Design review of a minibinder against an archaeal thioredoxin-like protein

The target is a thioredoxin-like fold domain-containing protein from a Candidatus Verstraetearchaeota archaeon, possibly one domain of the full protein.

Target sequence: MSGNVKKVLIEVLGYPEDYACLTAYMWINEIKELLESDFNVEVETRFKDIREFKELSEAPAILVNGHVVMKGLPSEAGYYYEVIYGFLKKSLSTS

The site centred on a helical face carrying the target's Y19, L22, Y25, M26, W27, E30 and L34, with D38 at its edge. Beside it lay a stretch from E76 to E82 and a strand containing T45. The starting binder had three helices and 86 residues.

Starting design: QLSTEEVIRLLVEQMLSSGPEEFTKKMKKLIKEAEEEKEELKKRVKEDPPNAKRYKRLIKVVKGQLKKLGKLYEETLKEIEEEAAQ

Predicted complex (target, then binder):
């Protein structure tokens, strides 16, 4: 009998030409395995051009399963990890 | 659509596009910020024992990133020096 691991989508919305936005995506990719282990989930990460999203103007923006969890700076891996960890702890604990 | 390797290449290209002085400034800033984050996390390991395991794992990620950034910085500086010597 095979089971499916829950999937989490983390999207970084930003300008592809912007150092801060690319740095945010770099750190999101570096922490994803921690989140996978913490919550026993499969994490997919994507970078998207924020210009395609008219309701978002502050870059970078971090979305977890379609929910905005962070907008703008900061630029540190630990901050991204703790914000996403806190969101997932709440959203996945309702089982 | 961007892989981690593609992001790293784009970061280097962005930093280099404004010249070697701007590359050095931005890379040093990134490395310094990561060093400071590592030290802050070490304090949290001591001050927040229930979360110590999570902080230790994050410290390992930050240390790995520091190694990657340091190597990239040195390799890029070498390429800059070689081009300037022509």
């Amino acid at each position: 009998m095979s089971g499916n691991v829950k999937k989490v989508l983390i999207e970084v919305l930003g300008y592809p030409e912007d150092y801060a936005c690319l740095t945010a995506y770099m750190w999101i990719n570096e922490i994803k395995e921690l989140l996978e282990s913490d919550f026993n989930v499969e994490v997919e990460t994507r970078f998207k051009d924020i210009r395609e999203f008219k309701e978002l103007s502050e870059a970078p923006a971090i979305l977890v399963n379609g929910h905005v969890v962070m907008k703008g700076l900061p630029s540190e891996a630990g901050y991204y990890y703790e914000v996403i960890y806190g969101f997932l702890k709440k959203s996945l604990s309702t089982s | 659509q961007l892989s981690t390797e593609e992001v790293i290449r784009l970061l280097v290209e962005q930093m280099l596009s404004s010249g070697p002085e701007e590359f050095t400034k931005k890379m040093k800033k990134l490395i310094k910020e990561a060093e400071e984050e590592k030290e802050e996390l070490k304090k949290r390991v001591k001050e927040d024992p229930p979360n110590a395991k999570r902080y230790k794992r994050l410290i390992k990620v930050v240390k790995g990133q520091l190694k990657k950034l340091g190597k990239l910085y040195e390799e890029t500086l070498k390429e800059i020096e070689e081009e300037a010597a022509q």

Nothing was measured in a lab: the structures were predicted, and each effect was judged from the computed interface. Every variant was built on and compared with the template, meaning the best design up to that point. All mutations were in the binder.

L2→D improved predicted binding and became part of the template. In the binder's opening loop, leucine had rested on the target's F47 and made a backbone hydrogen bond to Y25, whereas aspartate found no stable partner here. In the first helix, V7 lost the target's L22, but T4, I8 and Q14 gained contact with its E30, M26 and L22, respectively. The benefit may have come from this reseating of the helix.

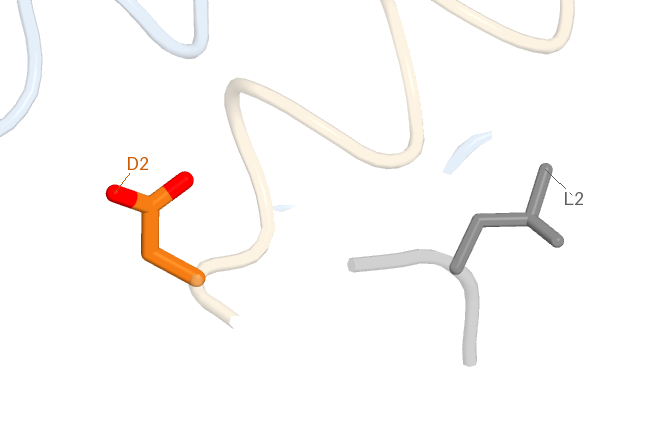
L2→D with the old binder overlaid on the new pose, the old side chain gray and the new one orange; target residues, blue in close-ups, are too distant to appear. In every panel, a dashed line is a polar contact in that particular model; some don't hold up in repeat predictions, and the text doesn't count them.

With K26→E and L30→P in the second helix, computed binding went down sharply. K26 had lain against the target's Y19 with a backbone hydrogen bond, and L30 against its M26. Both replacements only grazed Y19. Proline could have disrupted the helix, although the two effects could not be separated.

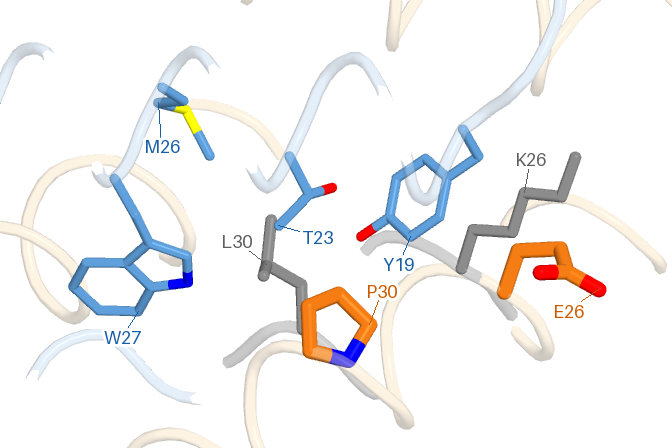
K26→E and L30→P beside the target's Y19, T23, M26 and W27.

V7→E greatly reduced predicted binding. Glutamate kept valine's contacts with the target's Y25 and M26 and also reached N29. The likely cost was placing a charge against aromatic and methionine side chains that could not compensate it.

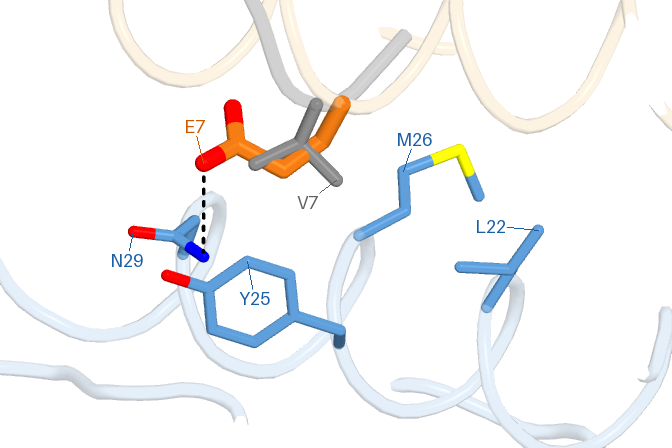
V7→E with the target's L22, Y25, M26 and N29.

E37→K, in the second helix, sent computed binding far down. Glutamate had sat near the like-charged E76 of the target, but it had also hydrogen-bonded to the backbone of A77 and G78. Lysine still touched E76 and G78 but lost those bonds. The binder's salt bridge to the target's E82 also passed from R54 to R44. Backbone amides at the start of a helix welcome a carboxylate, which probably outweighed the nearby repulsion.

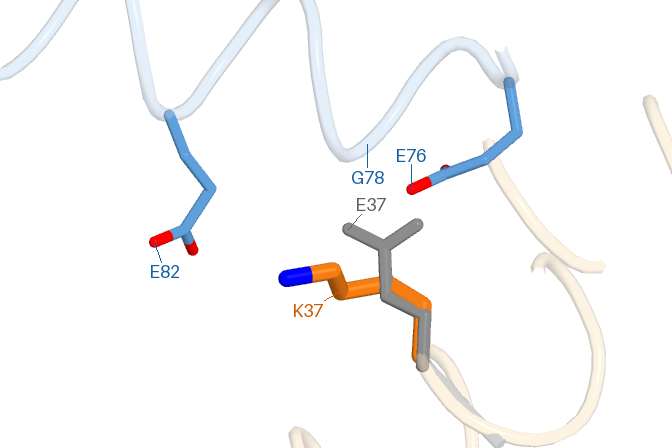
E37→K near the target's E76, G78 and E82, with the old binder overlaid on the new pose.

After R57→I in the third helix, predicted binding was much reduced. Arginine had touched the target's L34, hydrogen-bonded to its backbone and formed a salt bridge with D38. Isoleucine can make neither polar interaction, but the variant could not be placed reliably, so its contacts were unknown.

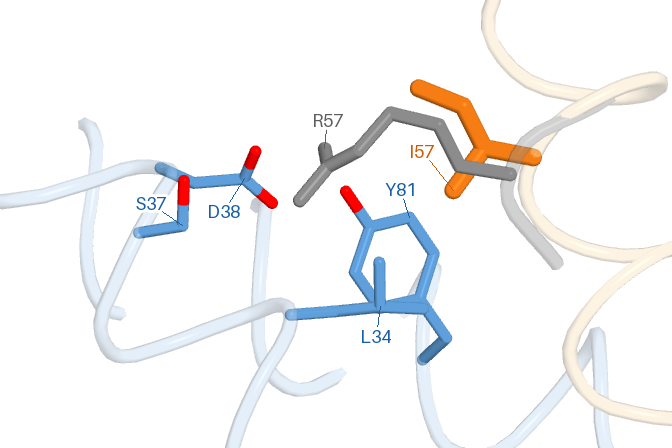
R57→I with the target's L34, S37, D38 and Y81.

L10→G with R57→S left predicted binding essentially unchanged. Position 10 only brushed the target's L22 with either residue. Serine stayed against L34 while giving up arginine's hydrogen bond and salt bridge, so these were dispensable, at least in this pair. Isoleucine's problem may therefore have been its branched, nonpolar shape at a polar edge. The template kept L10 and R57.

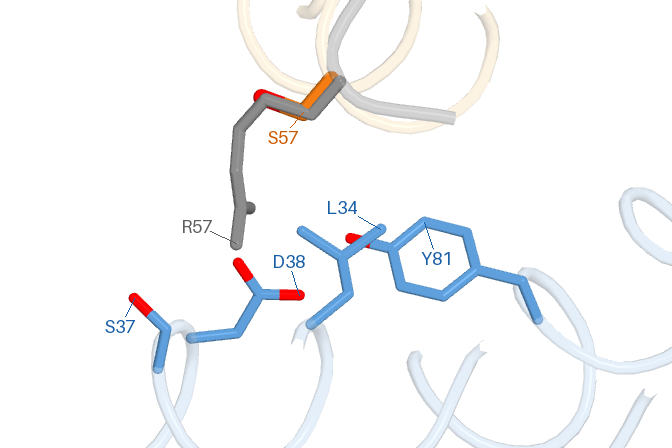
R57→S with the target's L34, S37, D38 and Y81.

V7→M together with L30→Y brought a large drop in computed binding. Methionine touched the target's Y25 and M26 as valine had, and tyrosine added T23 to leucine's contact with M26. However, the binder's A34 and L58 came away from the target's W27 and L34. Extra bulk at either position may have pushed the surfaces apart.

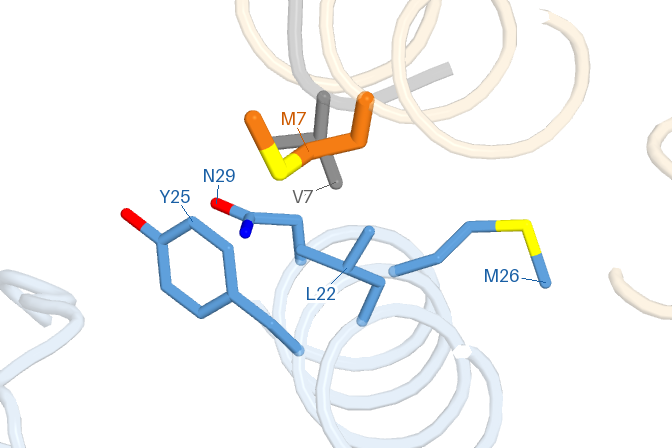
V7→M with the target's L22, Y25, M26 and N29.

Combining E37→D and R54→E also reduced predicted binding severely. The shorter aspartate kept the hydrogen bond to the target's A77 backbone but missed G78. In the third helix, R54 had paired with the target's E82 and leaned on Y85, while glutamate held neither. New salt bridges from the binder's R44 to E76 and E82 did not make up for the changes, and either mutation could have been responsible.

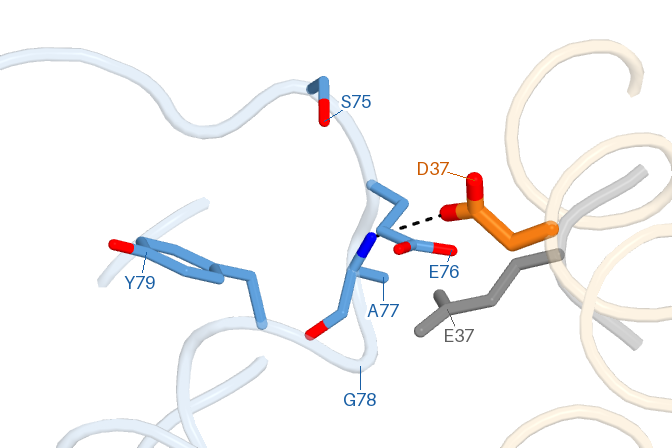
E37→D beside the target's S75, E76, A77, G78 and Y79.

For R54→Y, computed binding fell a long way. No dependable pose emerged to show where tyrosine sat. As with glutamate, the positive charge that had paired with the target's E82 was gone, suggesting that this charge mattered.

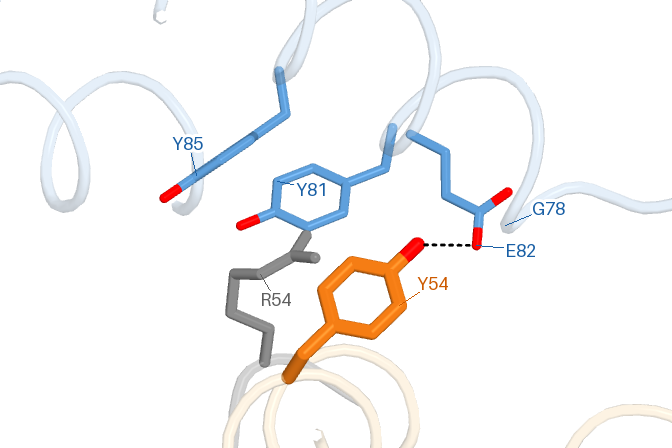
R54→Y with the target's G78, Y81, E82 and Y85.

L11→I with R54→K raised computed binding, and both joined the template. In the first helix, position 11 exchanged the target's Y19 for M26 while staying on L22. Lysine preserved the E82 salt bridge and lay against Y81 and E82 instead of Y85. The binder also gained hydrogen bonds from Q1 to the target's T45 and from R57 to its Y81, though L30 left M26. Both mutations conserved side-chain chemistry and plausibly refined the fit, but neither was tested alone.

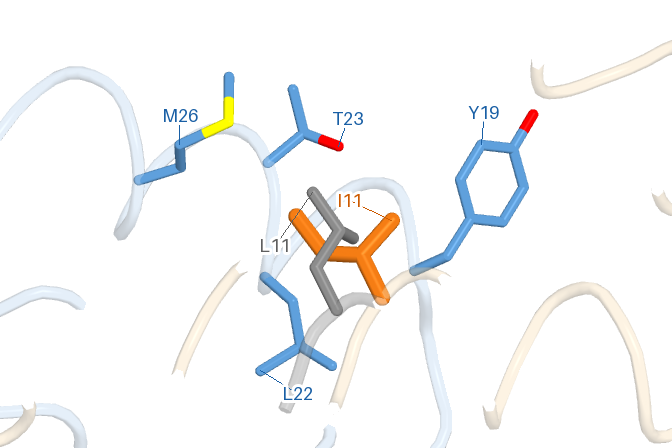
L11→I with the target's Y19, L22, T23 and M26.

Q1→N made no real difference to predicted binding and was not kept. Asparagine retained the backbone-to-backbone bond with the target's T45, added hydrogen bonds to K32 and T45, and touched E44. Such bonds at a flexible chain end may be worth little, since water competes for them.

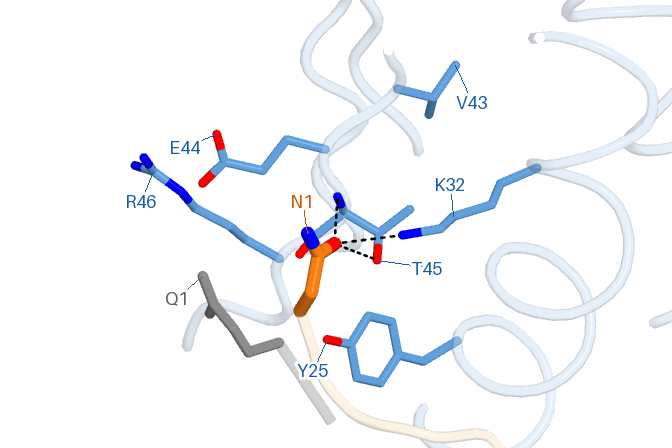
Q1→N with the target's Y25, K32, V43, E44, T45 and R46.

Predicted binding was improved by L10→A with Q65→A, and the pair was carried forward. Position 10 remained marginal to the target's L22. In the third helix, Q65 had touched the target's M26, W27 and E30, and alanine kept the latter two. A small, helix-favoring residue may have settled more easily against W27, although the gain could have come from either mutation.

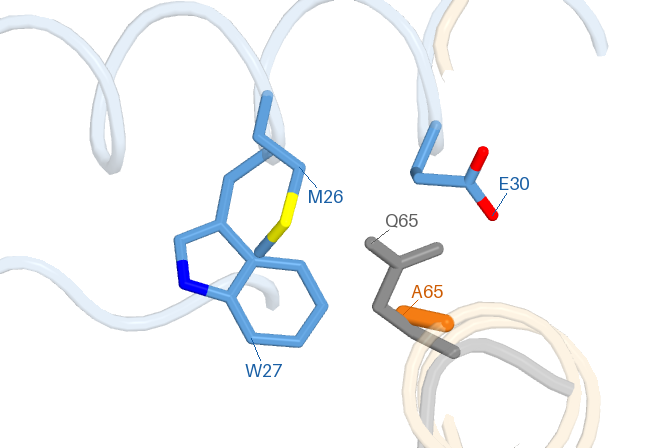
Q65→A facing the target's M26, W27 and E30.

K26→W reduced predicted binding. Tryptophan lay on the target's Y19 just as lysine had, so the ring brought no new partner. The binder's Q1 lost its bond to the target's T45, while T4 and Q14 picked up N29 and L22. These scattered shifts did not clearly explain the decline.

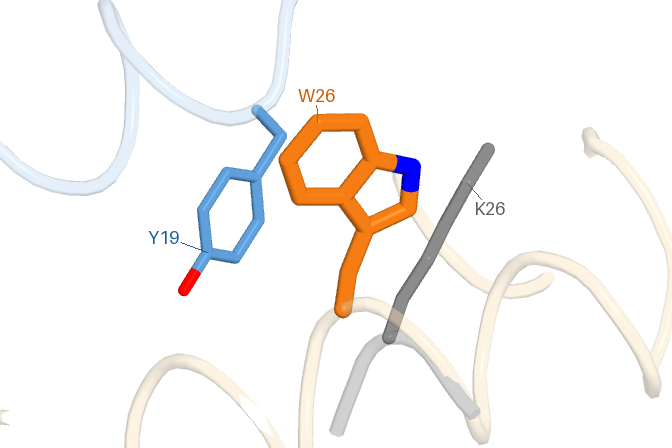
K26→W next to the target's Y19.

Computed binding held steady with Q14→S, in the first helix, so the template stayed as it was. Glutamine had touched the target's E17 and hydrogen-bonded to its backbone. Serine kept that bond, added one to the backbone of Y19 and rested on Y19 instead. Either polar side chain seemed adequate here.

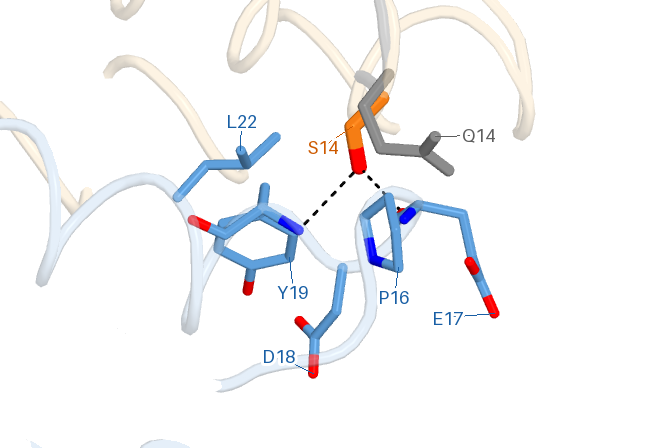
Q14→S beside the target's P16, E17, D18, Y19 and L22.

L30→I left predicted binding about the same and was not adopted. By now leucine was only skimming the target's T23, and isoleucine made contact with Y19. A similarly sized hydrophobic residue was evidently tolerated.

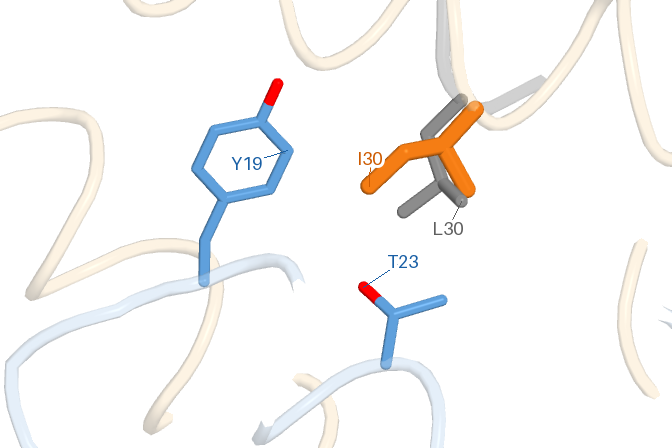
L30→I with the target's Y19 and T23.

T24→K with P50→G had no appreciable effect on computed binding, and neither was retained. These positions, in the second helix and a loop, had no persistent contact with the target before or after.

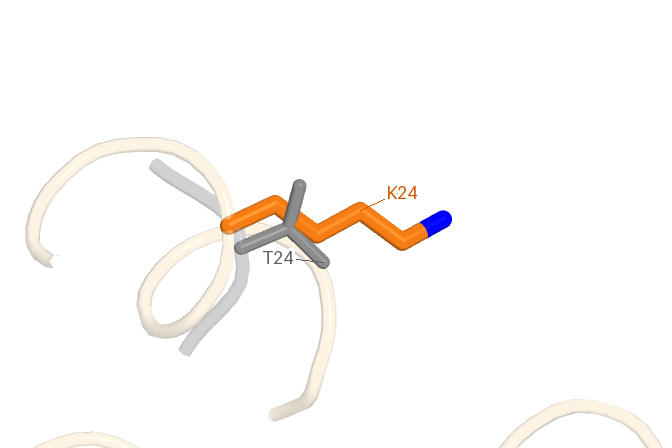
T24→K, with no target residue near enough to be drawn.

With I11→Y and G64→D, computed binding went down. Tyrosine kept the target's L22, reached Y19 and hydrogen-bonded to T23, but gave up isoleucine's contact with M26. In the third helix, G64 had been just within reach of the target's E30, and aspartate made no lasting contact. The binder's D2, which had come to rest on the target's Y25, also lost that contact. A bulky ring, an acid near E30, or both could have been at fault.

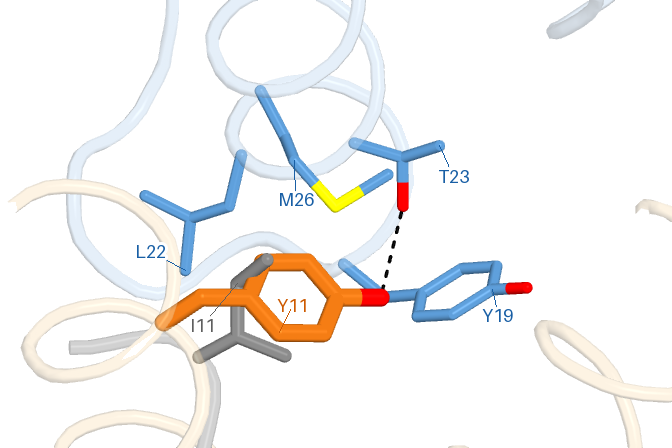
I11→Y with the target's Y19, L22, T23 and M26.

The best design overall carried L2→D, L10→A, L11→I, R54→K and Q65→A. Its predicted binding was greatly improved over the start, and its interface was modelled with confidence.

Final design: QDSTEEVIRAIVEQMLSSGPEEFTKKMKKLIKEAEEEKEELKKRVKEDPPNAKKYKRLIKVVKGALKKLGKLYEETLKEIEEEAAQ

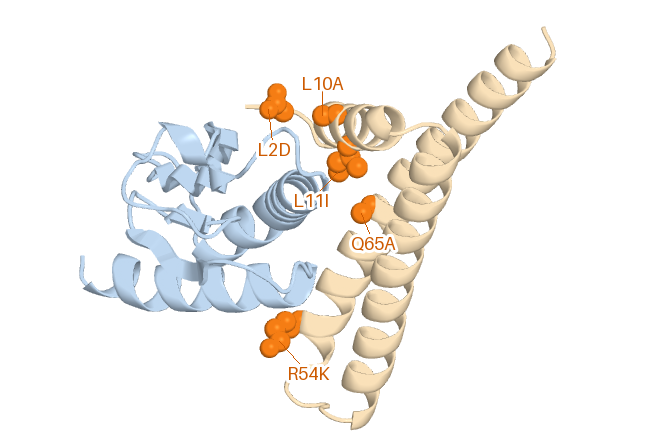
The final complex, with the target pale blue, the binder pale orange and the side chains changed from the start shown as orange spheres.

For this target, the predictions favored compact nonpolar side chains over the central helix. The binder's V7, I8 and I11 covered the target's L22, Y25 and M26, with M15 and K26 on Y19, and A34, V62 and A65 on W27. The binder's L58 and V61 extended that cover to the target's Y81 and L34.

Around this core, the predictions favored glutamate at binder position 37 for the target's A77 and G78 backbone, a positive residue at 54 for its E82, and aspartate over leucine at 2. R57 and K68 paired with the target's D38 and E30, although serine at 57 was tolerated alongside G10 and K68 was never varied. Binder positions 1, 14, 24 and 50 accepted the replacements tried.

The predictions argued against glutamate at binder position 7, tryptophan at 26, lysine at 37, tyrosine at 54 and isoleucine at 57. Larger residues at 7, 11 and 30, proline at 30, acids at 26, 54 and 64, and aspartate at 37 also warranted caution, though each was seen only with a second mutation.